Scientist: The target is bacterial thioredoxin: MATLAQLLAGDQPVLVDFSAEWCGPCQMLAPVLKEIAREFSGRLTVITIDVDNPKNQTFAASQGVRSVPTLVLFHRGTPVWRATGYRPAAQLSRELRQQLSAIEHVAQE

The starting nanobody, numbered sequentially along its chain, is: EVQLVESGGGLVQTGDSLRLSCAASGSSGTFYYMAWFRQAPGKQRELVARVSLDGSTEYADFAKVRFTISRDTAKQTVYLQMSSLRPEDTAVYYCAVADDYGGYWGQGTQVTVSS

Predicted complex (target, then binder):
């Protein structure tokens, strides 16, 4: 099993969703993220992190997470994009296509 | 931007009472969820109590008898009445709120209970 650190450090980008069970917009975002995971299968890994779980508190703090939902896109261990708040699947898909295209073009140079 | 201001903490003795308050502002809507969490030195953050918009409450086991959460909807303020305080209640107490856009928490207020 890969640790979170190993996953974030790998070549495939990782979208981390910082979430909390008491957060209604976080619950609305969950089905959006399922659509994103399907659309970007093979290009992107999507994971959800519960900020109230003790095992995640240090990591969430290290990323400056002060509200939920917060999305952070990692590539090779480095956060390369972030956003806060709910957004519909069409909007999130557009945002992620821009970021993934930028990553992939640099890799081909 | 949602802003949270916690107050009411301080240094007290075993057996004392304290009332914490948290005023929330900056939402264009109503906060449907309000809660208190705490984090003791070297320990993990834990729920103390929560209150929903309809007034329903939920308490952690350690808080059920000694603590009472309440809210003032007009002021968008949540309170925690703490009674029979013990040294193990020593922690930073954080309020957390949720609206239609997200969930938020404050910087906390220190409660210290001496023997």
């Amino acid at each position: 099993m890969a640790t979170l650190a190993q996953l974030l450090a790998g070549d495939q980008p990782v979208l981390v969703d910082f979430s909390a069970e008491w957060c209604g917009p976080c619950q609305m975002l969950a089905p959006v993220l399922k659509e994103i995971a399907r659309e970007f299968s093979g290009r992107l890994t999507v994971i959800t992190i519960d900020v109230d779980n003790p095992k995640n508190q240090t990591f969430a703090a290290s990323q400056g997470v002060r509200s939920v939902p917060t999305l952070v896109l990692f590539h090779r261990g480095t956060p390369v994009w972030r956003a806060t708040g709910y957004r519909p699947a069409a909007q999130l898909s557009r945002e992620l296509r821009q970021q993934l295209s930028a990553i992939e073009h640099v890799a081909q140079e | 931007e949602v802003q949270l201001v916690e107050s009411g903490g301080g240094l007290v003795q075993t057996g004392d009472s304290l009332r914490l308050s948290c005023a929330a502002s900056g939402s264009s809507g109503t906060f449907y969820y309000m809660a208190w969490f705490r984090q003791a030195p070297g320990k993990q953050r834990e729920l103390v109590a929560r209150v929903s918009l309809d007034g329903s409450t939920e308490y952690a086991d350690f808080a059920k008898v000694r603590f009472t959460i309440s809210r003032d909807t007009a002021k968008q303020t949540v309170y925690l009445q703490m009674s029979s305080l013990r040294p193990e209640d020593t922690a930073v107490y954080y309020c957390a709120v949720a609206d239609d856009y997200g969930g938020y928490w404050g910087q906390g207020t220190q409660v210290t209970v001496s023997s």

Structures and binding outcomes alike are predictions from modelled interfaces, not measurements.

How does Y33R+D99E affect the predicted favourability of binding?

Colleague: It drops sharply. Y33, in the binder's CDR1, rests against target W22, while D99 in CDR3 only grazes target P25. Losing an aromatic partner for W22 may be costly, but the variant has no reliable pose to confirm that.

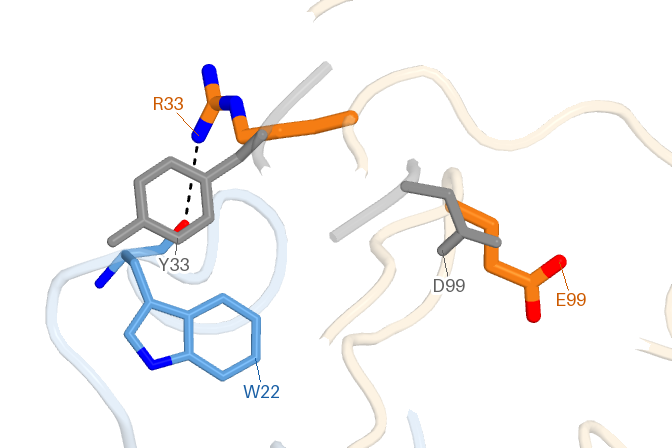
Y33R+D99E near target W22, with old side chains gray, new ones orange and target residues blue. Throughout, dashed lines are the polar contacts of just the one model drawn; only those that persist from model to model count as bonds in the text.

Scientist: Does Y32V+G103W reduce predicted binding?

Colleague: No, it holds about level. In CDR3, W103 keeps glycine's backbone hydrogen bond to target V68 and adds contact with target W22 and C23. However, CDR1's V32 loses tyrosine's hydrogen bond to the target G24 backbone, and binder A96 and W105 leave W22. Gains and losses may cancel, and the starting design stays.

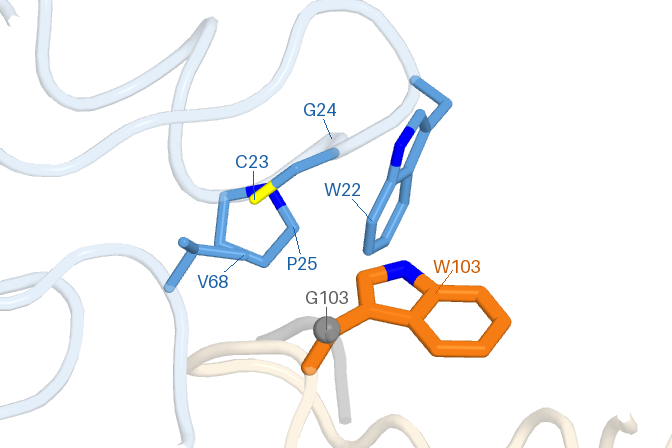
G103W beside target W22, C23 and V68.

Scientist: Does Y32W+G103I undermine what the best design so far does well?

Colleague: Yes, badly, according to the prediction. The original residues hydrogen-bond to the backbone of target G24 and V68. This variant cannot be placed with confidence, so contacts don't reveal which larger side chain is the trouble.

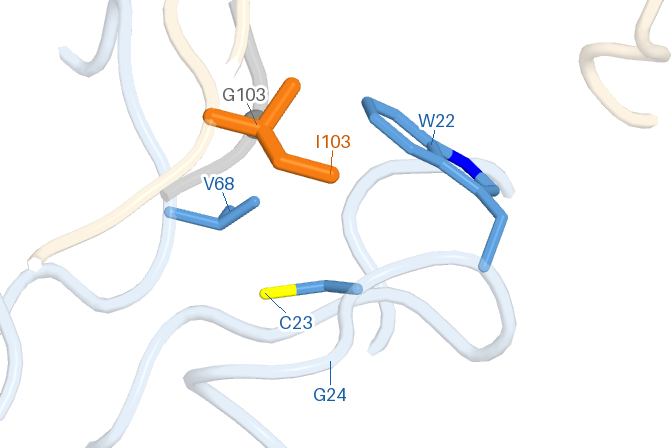
G103I near target W22, C23 and V68.

Scientist: Hypothetically, would D100E+G102N+G103D make binding worse or better?

Colleague: Far worse in the model, again without a trustworthy pose. The two CDR3 glycines lie by target C23, P25, V68 and P69, and D100 skims P25. That largely nonpolar patch may be a poor home for an amide and an acid.

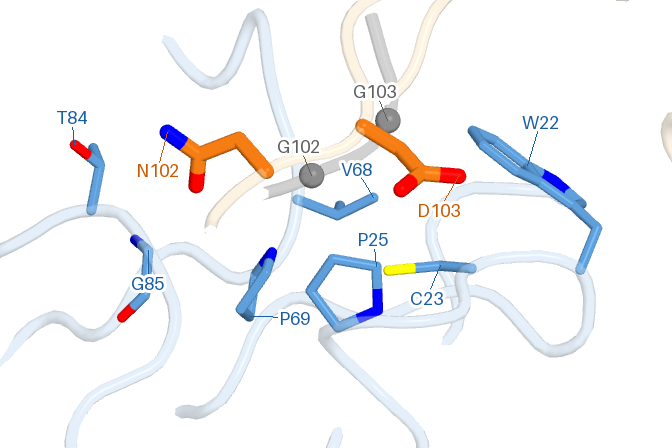
G103D+G102N near target C23, P25, V68 and P69.

Scientist: Would you categorise G102A+G103L as affinity-enhancing, reducing or neutral?

Colleague: Affinity-enhancing, as predicted, and it becomes the best design so far. L103 keeps the backbone bond to target V68 and adds nonpolar contact with V68 and target C23. A102, like glycine, touches the surface only lightly.

Binder Y32 loses its bond to target G24, but the framework gains hydrogen bonds, from Q44 to target D50 and from the R45 backbone to target D52. Leucine plausibly fills space that glycine leaves empty, though the two mutations share the result.

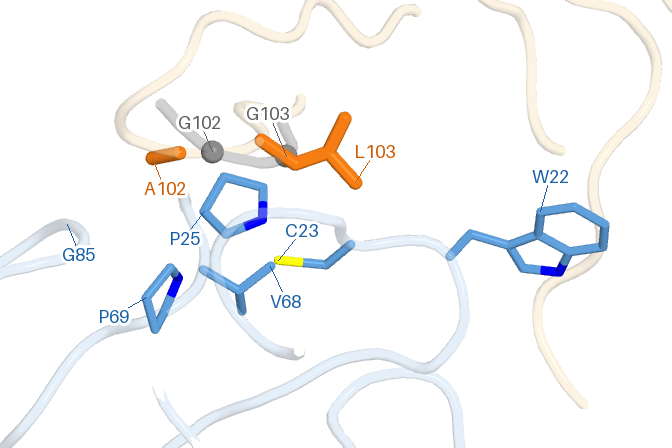
G102A+G103L beside target C23, P25, V68 and G85.

Scientist: After D54S+L103G, does the binder bind more or less avidly?

Colleague: Less avidly, the prediction suggests, so both mutations are dropped. Binder position 54, in CDR2, makes no lasting contact either way. G103 keeps the backbone bond but gives up leucine's packing against target C23 and V68. Binder Y33 also loses a hydrogen bond to the target W22 backbone, and binder Q44 its bond to target D50. That points to leucine's side chain being useful.

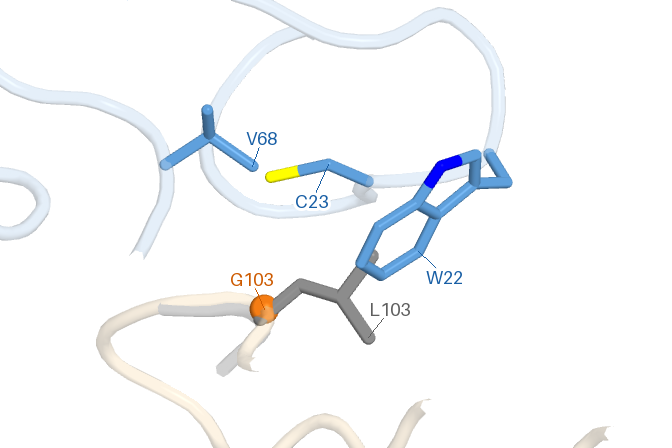
L103G beside target W22, C23 and V68.

Scientist: What does D99T+A102Q do to the computed favourability of binding?

Colleague: It falls a long way. T99 grazes target P25 just as aspartate does. Q102 goes beyond alanine's light touch, hydrogen-bonding to target S67 and the G85 backbone and leaning on T84. Those added contacts don't explain the loss, though burying an amide may cost more than its bonds repay.

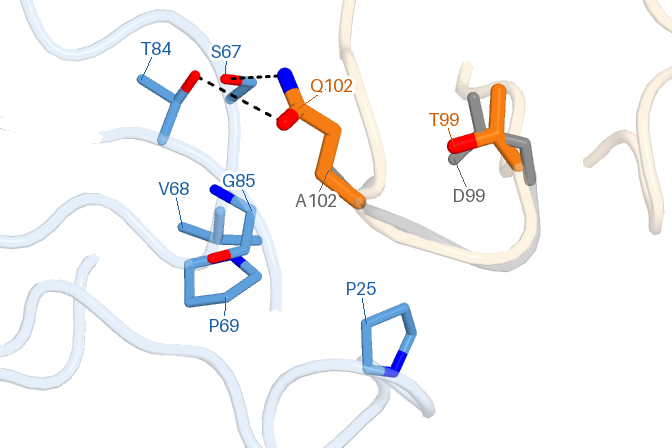
A102Q+D99T with target P25, S67, T84 and G85.

Scientist: Does L53S+Y101M reduce predicted binding?

Colleague: No, it increases it, and both mutations carry forward. Binder position 53, in CDR2, has no persistent target contact before or after. In CDR3, M101 keeps tyrosine's backbone hydrogen bond to target Y86 and also settles against target G85. A flexible side chain may fit there more easily than a ring, although L53S could help indirectly.

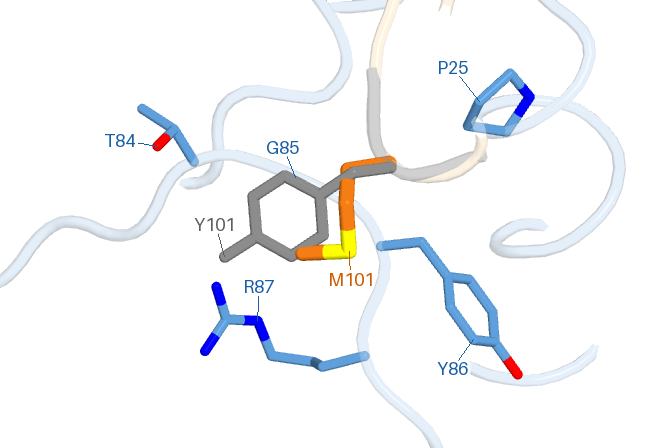
Y101M beside target G85 and Y86.

Scientist: Does R50Y+D100N+L103M undermine the best design so far?

Colleague: Yes, the predicted loss is large. In CDR2, Y50 loses arginine's faint contact with target W22, while N100 still skims target P25. M103 keeps the backbone bond but moves its side chain from target C23 and V68 to W22. Binder Q44 loses its bond to target D50, and binder M101 leaves target G85. Leucine's packing may be missed, but no mutation is isolated.

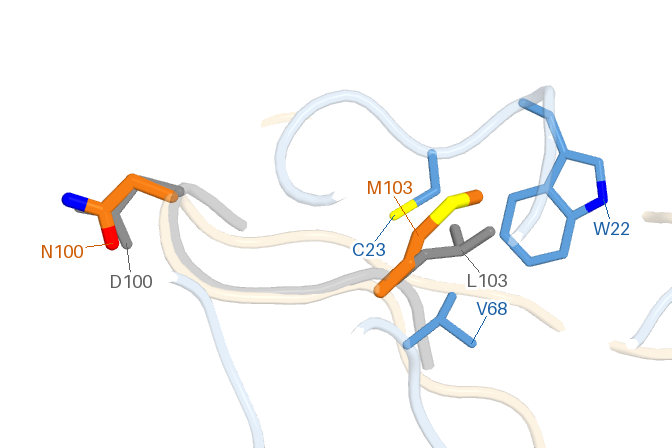
L103M+D100N with target W22, C23 and V68.

Scientist: Would D99T+D100M make the binder worse or better?

Colleague: Neither, in the prediction, so the best design so far is unchanged. Both positions still just graze target P25. M100 trades a light touch on target Y86 for one on M28, and binder M101 shifts from target G85 to Y86. Neither aspartate's charge seems essential at this fringe of the interface.

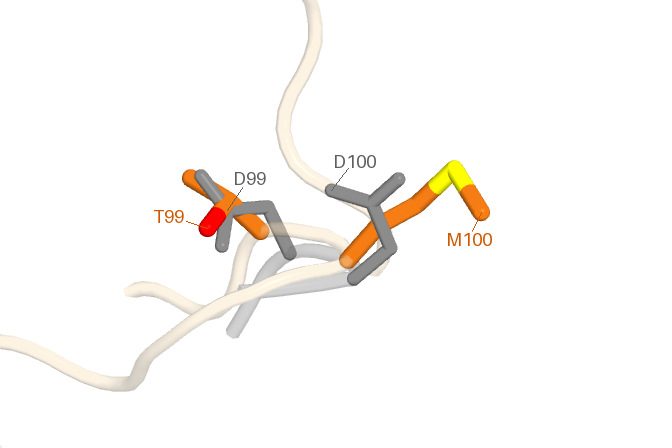
D100M+D99T, with no target residue close enough to be drawn.

Scientist: Is Y32T+D99T+Y104H affinity-enhancing, reducing or neutral?

Colleague: It is predicted to be affinity-enhancing, and all three mutations join the best design so far. Binder position 32 has no stable contact before or after, T99 still skims target P25, and H104 in CDR3 lies against target S67 as tyrosine does. Binder M101 even loses its packing against target G85. A smaller polar ring might suit the serine, but the contacts don't account for the gain.

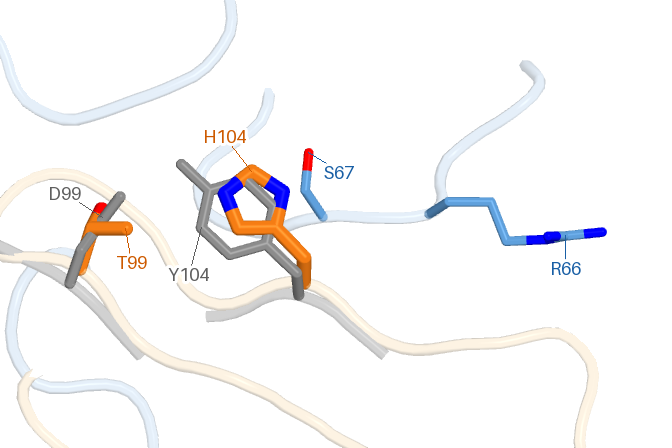
Y104H+D99T with target R66 and S67.

Scientist: After D100E+M101W+L103V, is binding more or less avid?

Colleague: Less avid in the model, so the variant is set aside. E100 stays peripheral, and W101 keeps the backbone bond to target Y86 while adding contact with Y86 and target M28. V103 keeps its own backbone bond but lies against target W22 instead of V68, and binder Y33 loses its bond to W22. Valine may be too short to stand in for leucine.

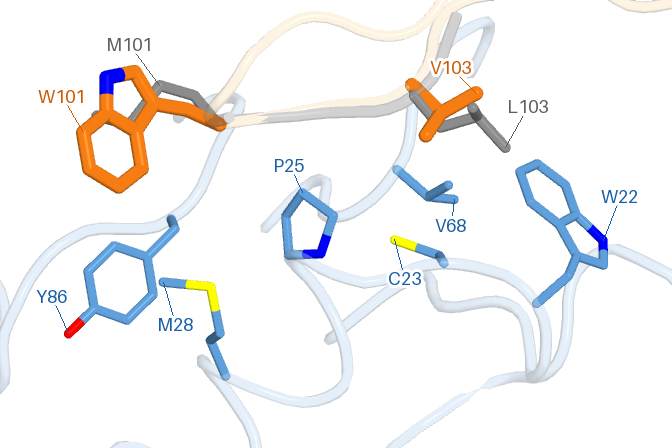
L103V+M101W with target W22, M28, V68 and Y86.

Scientist: How does predicted favourability respond to L103T+H104Y?

Colleague: It goes down steeply. Y104 meets target S67 as histidine does. T103 retains the backbone bond but swaps packing against target V68 for W22, and binder Y33's bond to W22 disappears. A short, polar side chain is probably a poor partner for V68, though the returning tyrosine may contribute.

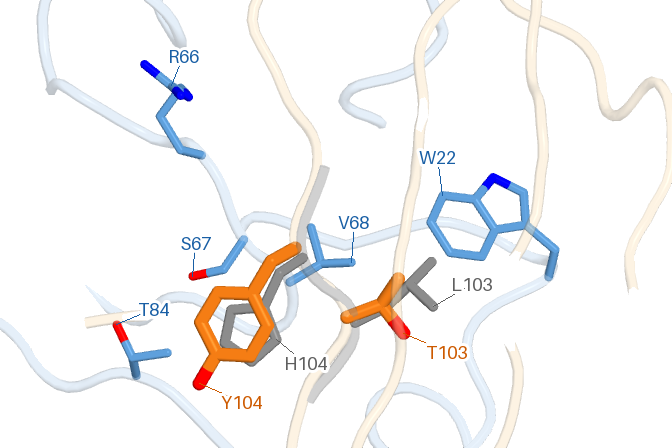
L103T+H104Y with target W22, S67 and V68.

Scientist: Does L103F+H104T reduce computed binding?

Colleague: Yes, greatly. T104 replaces ring contact with a hydrogen bond to target S67, while F103 keeps the backbone bond but turns from target V68 toward W22. Binder Y33 and F37 lose their contacts with W22, and binder Q39 its bond to the target D52 backbone. The new phenyl ring may be displacing W22's existing partners.

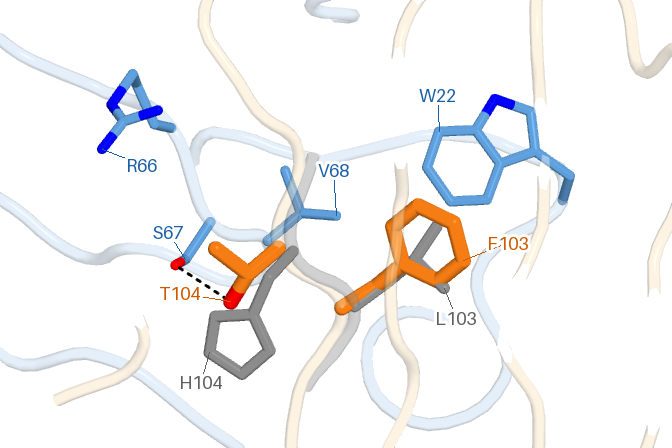
L103F+H104T with target W22, S67 and V68.

Scientist: Does T99V+A102G+L103F undermine the best design so far?

Colleague: Yes, heavily, as modelled. V99 drifts from target P25, and G102 loses alanine's light touch on target G85. F103 lies against target W22 and C23 rather than V68, although the backbone bond survives. Binder M101 gains contact with target M28, but binder Y33 again loses its bond to W22. Both phenylalanine variants share that loss, which casts suspicion on the ring.

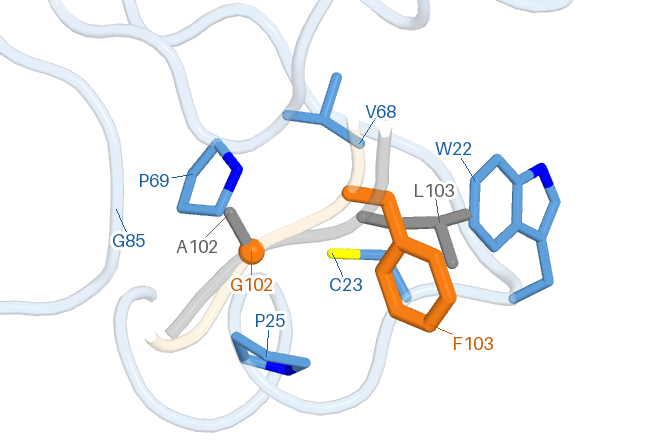
L103F+A102G with target W22, C23, V68 and G85.

Scientist: Hypothetically, would Y33F+A102T+L103I be worse or better at binding?

Colleague: Much worse by prediction, with no dependable pose. Phenylalanine lacks the hydroxyl that tyrosine can offer the target W22 backbone. Threonine and isoleucine both branch close to the main chain, which might hinder CDR3's approach to target V68. Either explanation is conjecture.

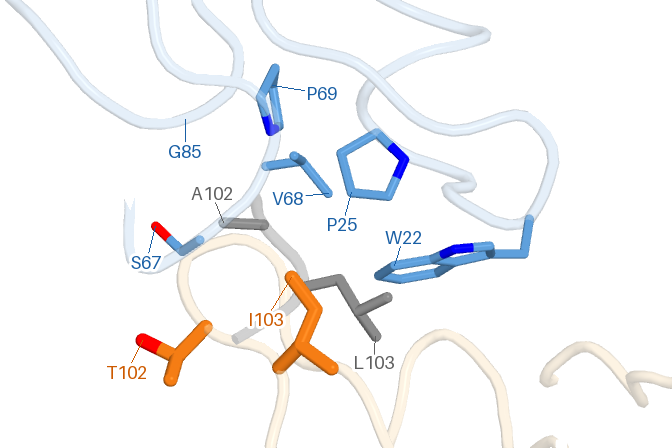
L103I+A102T near target W22, V68 and G85.

Scientist: How would you categorise the effect of A102L+L103N on affinity?

Colleague: Strongly affinity-reducing in the model. L102 presses on target G85, which alanine only brushes. N103 keeps the backbone bond, but its side chain meets target C23 instead of V68. Binder H104 gains hydrogen bonds to target S67 and the R66 backbone, without rescuing the variant. Bulk at 102 and an amide on a nonpolar patch are both plausible costs.

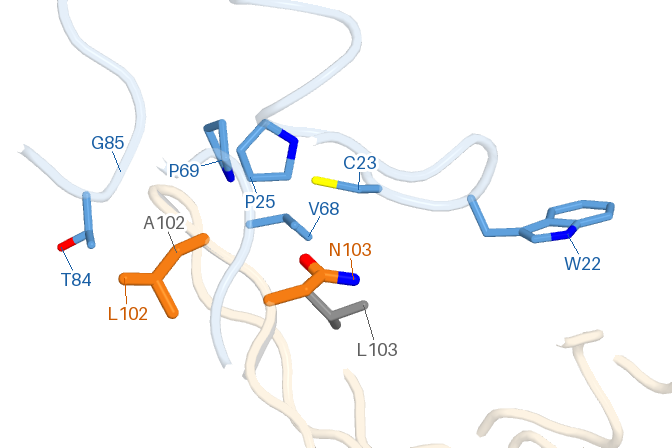
L103N+A102L with target C23, V68 and G85.

Scientist: After D100S+L103Y, does the binder bind more or less avidly?

Colleague: Far less avidly, it seems from the prediction. S100 grazes target P25 as aspartate does. Y103 keeps the backbone bond and spreads over target W22, C23 and P25, but it gives up packing against V68, and binder Y33 loses its bond to W22. Where this side chain sits seems to matter more than how much it covers.

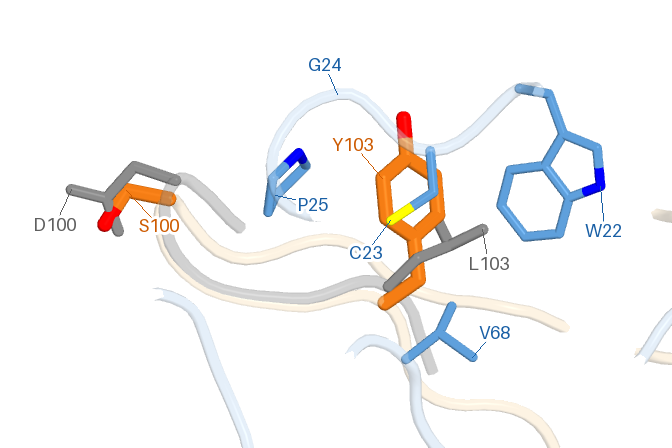
L103Y+D100S with target W22, C23, P25 and V68.

Scientist: And how does D100E+A102R affect the predicted favourability of binding?

Colleague: It plunges, and no convincing pose emerges. D100 only skims target P25, whereas A102 sits among target P25, V68, P69 and G85. A long, charged arginine probably fits poorly there, though glutamate's part can't be separated.

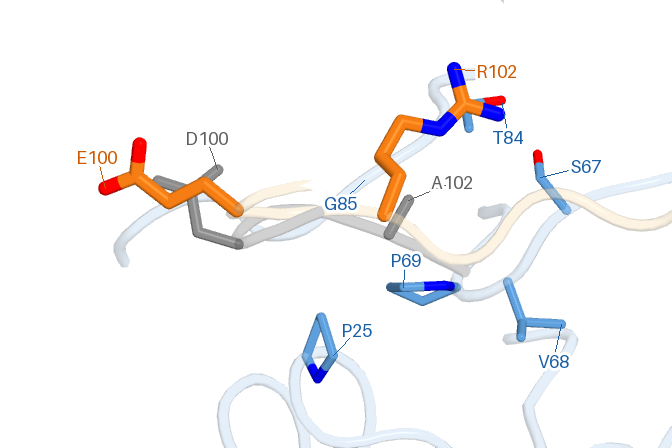
A102R+D100E laid onto the earlier design's pose, near target P25, V68, P69 and G85.

Scientist: Which design is best overall?

Colleague: The one carrying Y32T+L53S+D99T+Y101M+G102A+G103L+Y104H. It has a confidently modelled interface and is predicted to bind far better than the start. Its sequence is: EVQLVESGGGLVQTGDSLRLSCAASGSSGTFTYMAWFRQAPGKQRELVARVSSDGSTEYADFAKVRFTISRDTAKQTVYLQMSSLRPEDTAVYYCAVATDMALHWGQGTQVTVSS

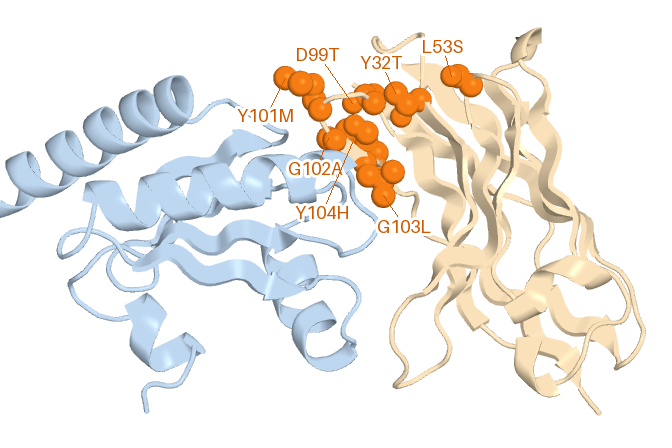
The whole final complex, with the target pale blue, the binder pale orange and side chains that differ from the start as orange spheres.

Scientist: What does this target want from a binder?

Colleague: The predictions favour a CDR3 that pairs with the target's backbone, through binder M101 to target Y86 and binder L103 to target V68. They prefer leucine at 103, packed against V68, and a small residue, alanine, at 102. Methionine at 101 and histidine at 104, beside target S67, also appear in improved designs, though always with other mutations.

They also favour keeping the contacts outside CDR3. Binder Y33 hydrogen-bonds to target W22, and binder F37 rests against it. Binder W105 covers target V51 and V65 through V68, with binder Q107 beside target R66. A polar framework patch adds hydrogen bonds from Q39 and Q44 to target D50, D52 and Q57, plus a salt bridge from binder R45 to D52. Binder positions 32, 53, 99 and 100 make little or no contact and look more negotiable.

The predictions argue against replacing Y33 or putting anything larger than alanine at 102. They also disfavour exchanging L103 for glycine or for polar, beta-branched or aromatic residues, especially ones that abandon target V68 for W22. Extra contacts alone are a poor guide, since several variants gain them while losing predicted affinity.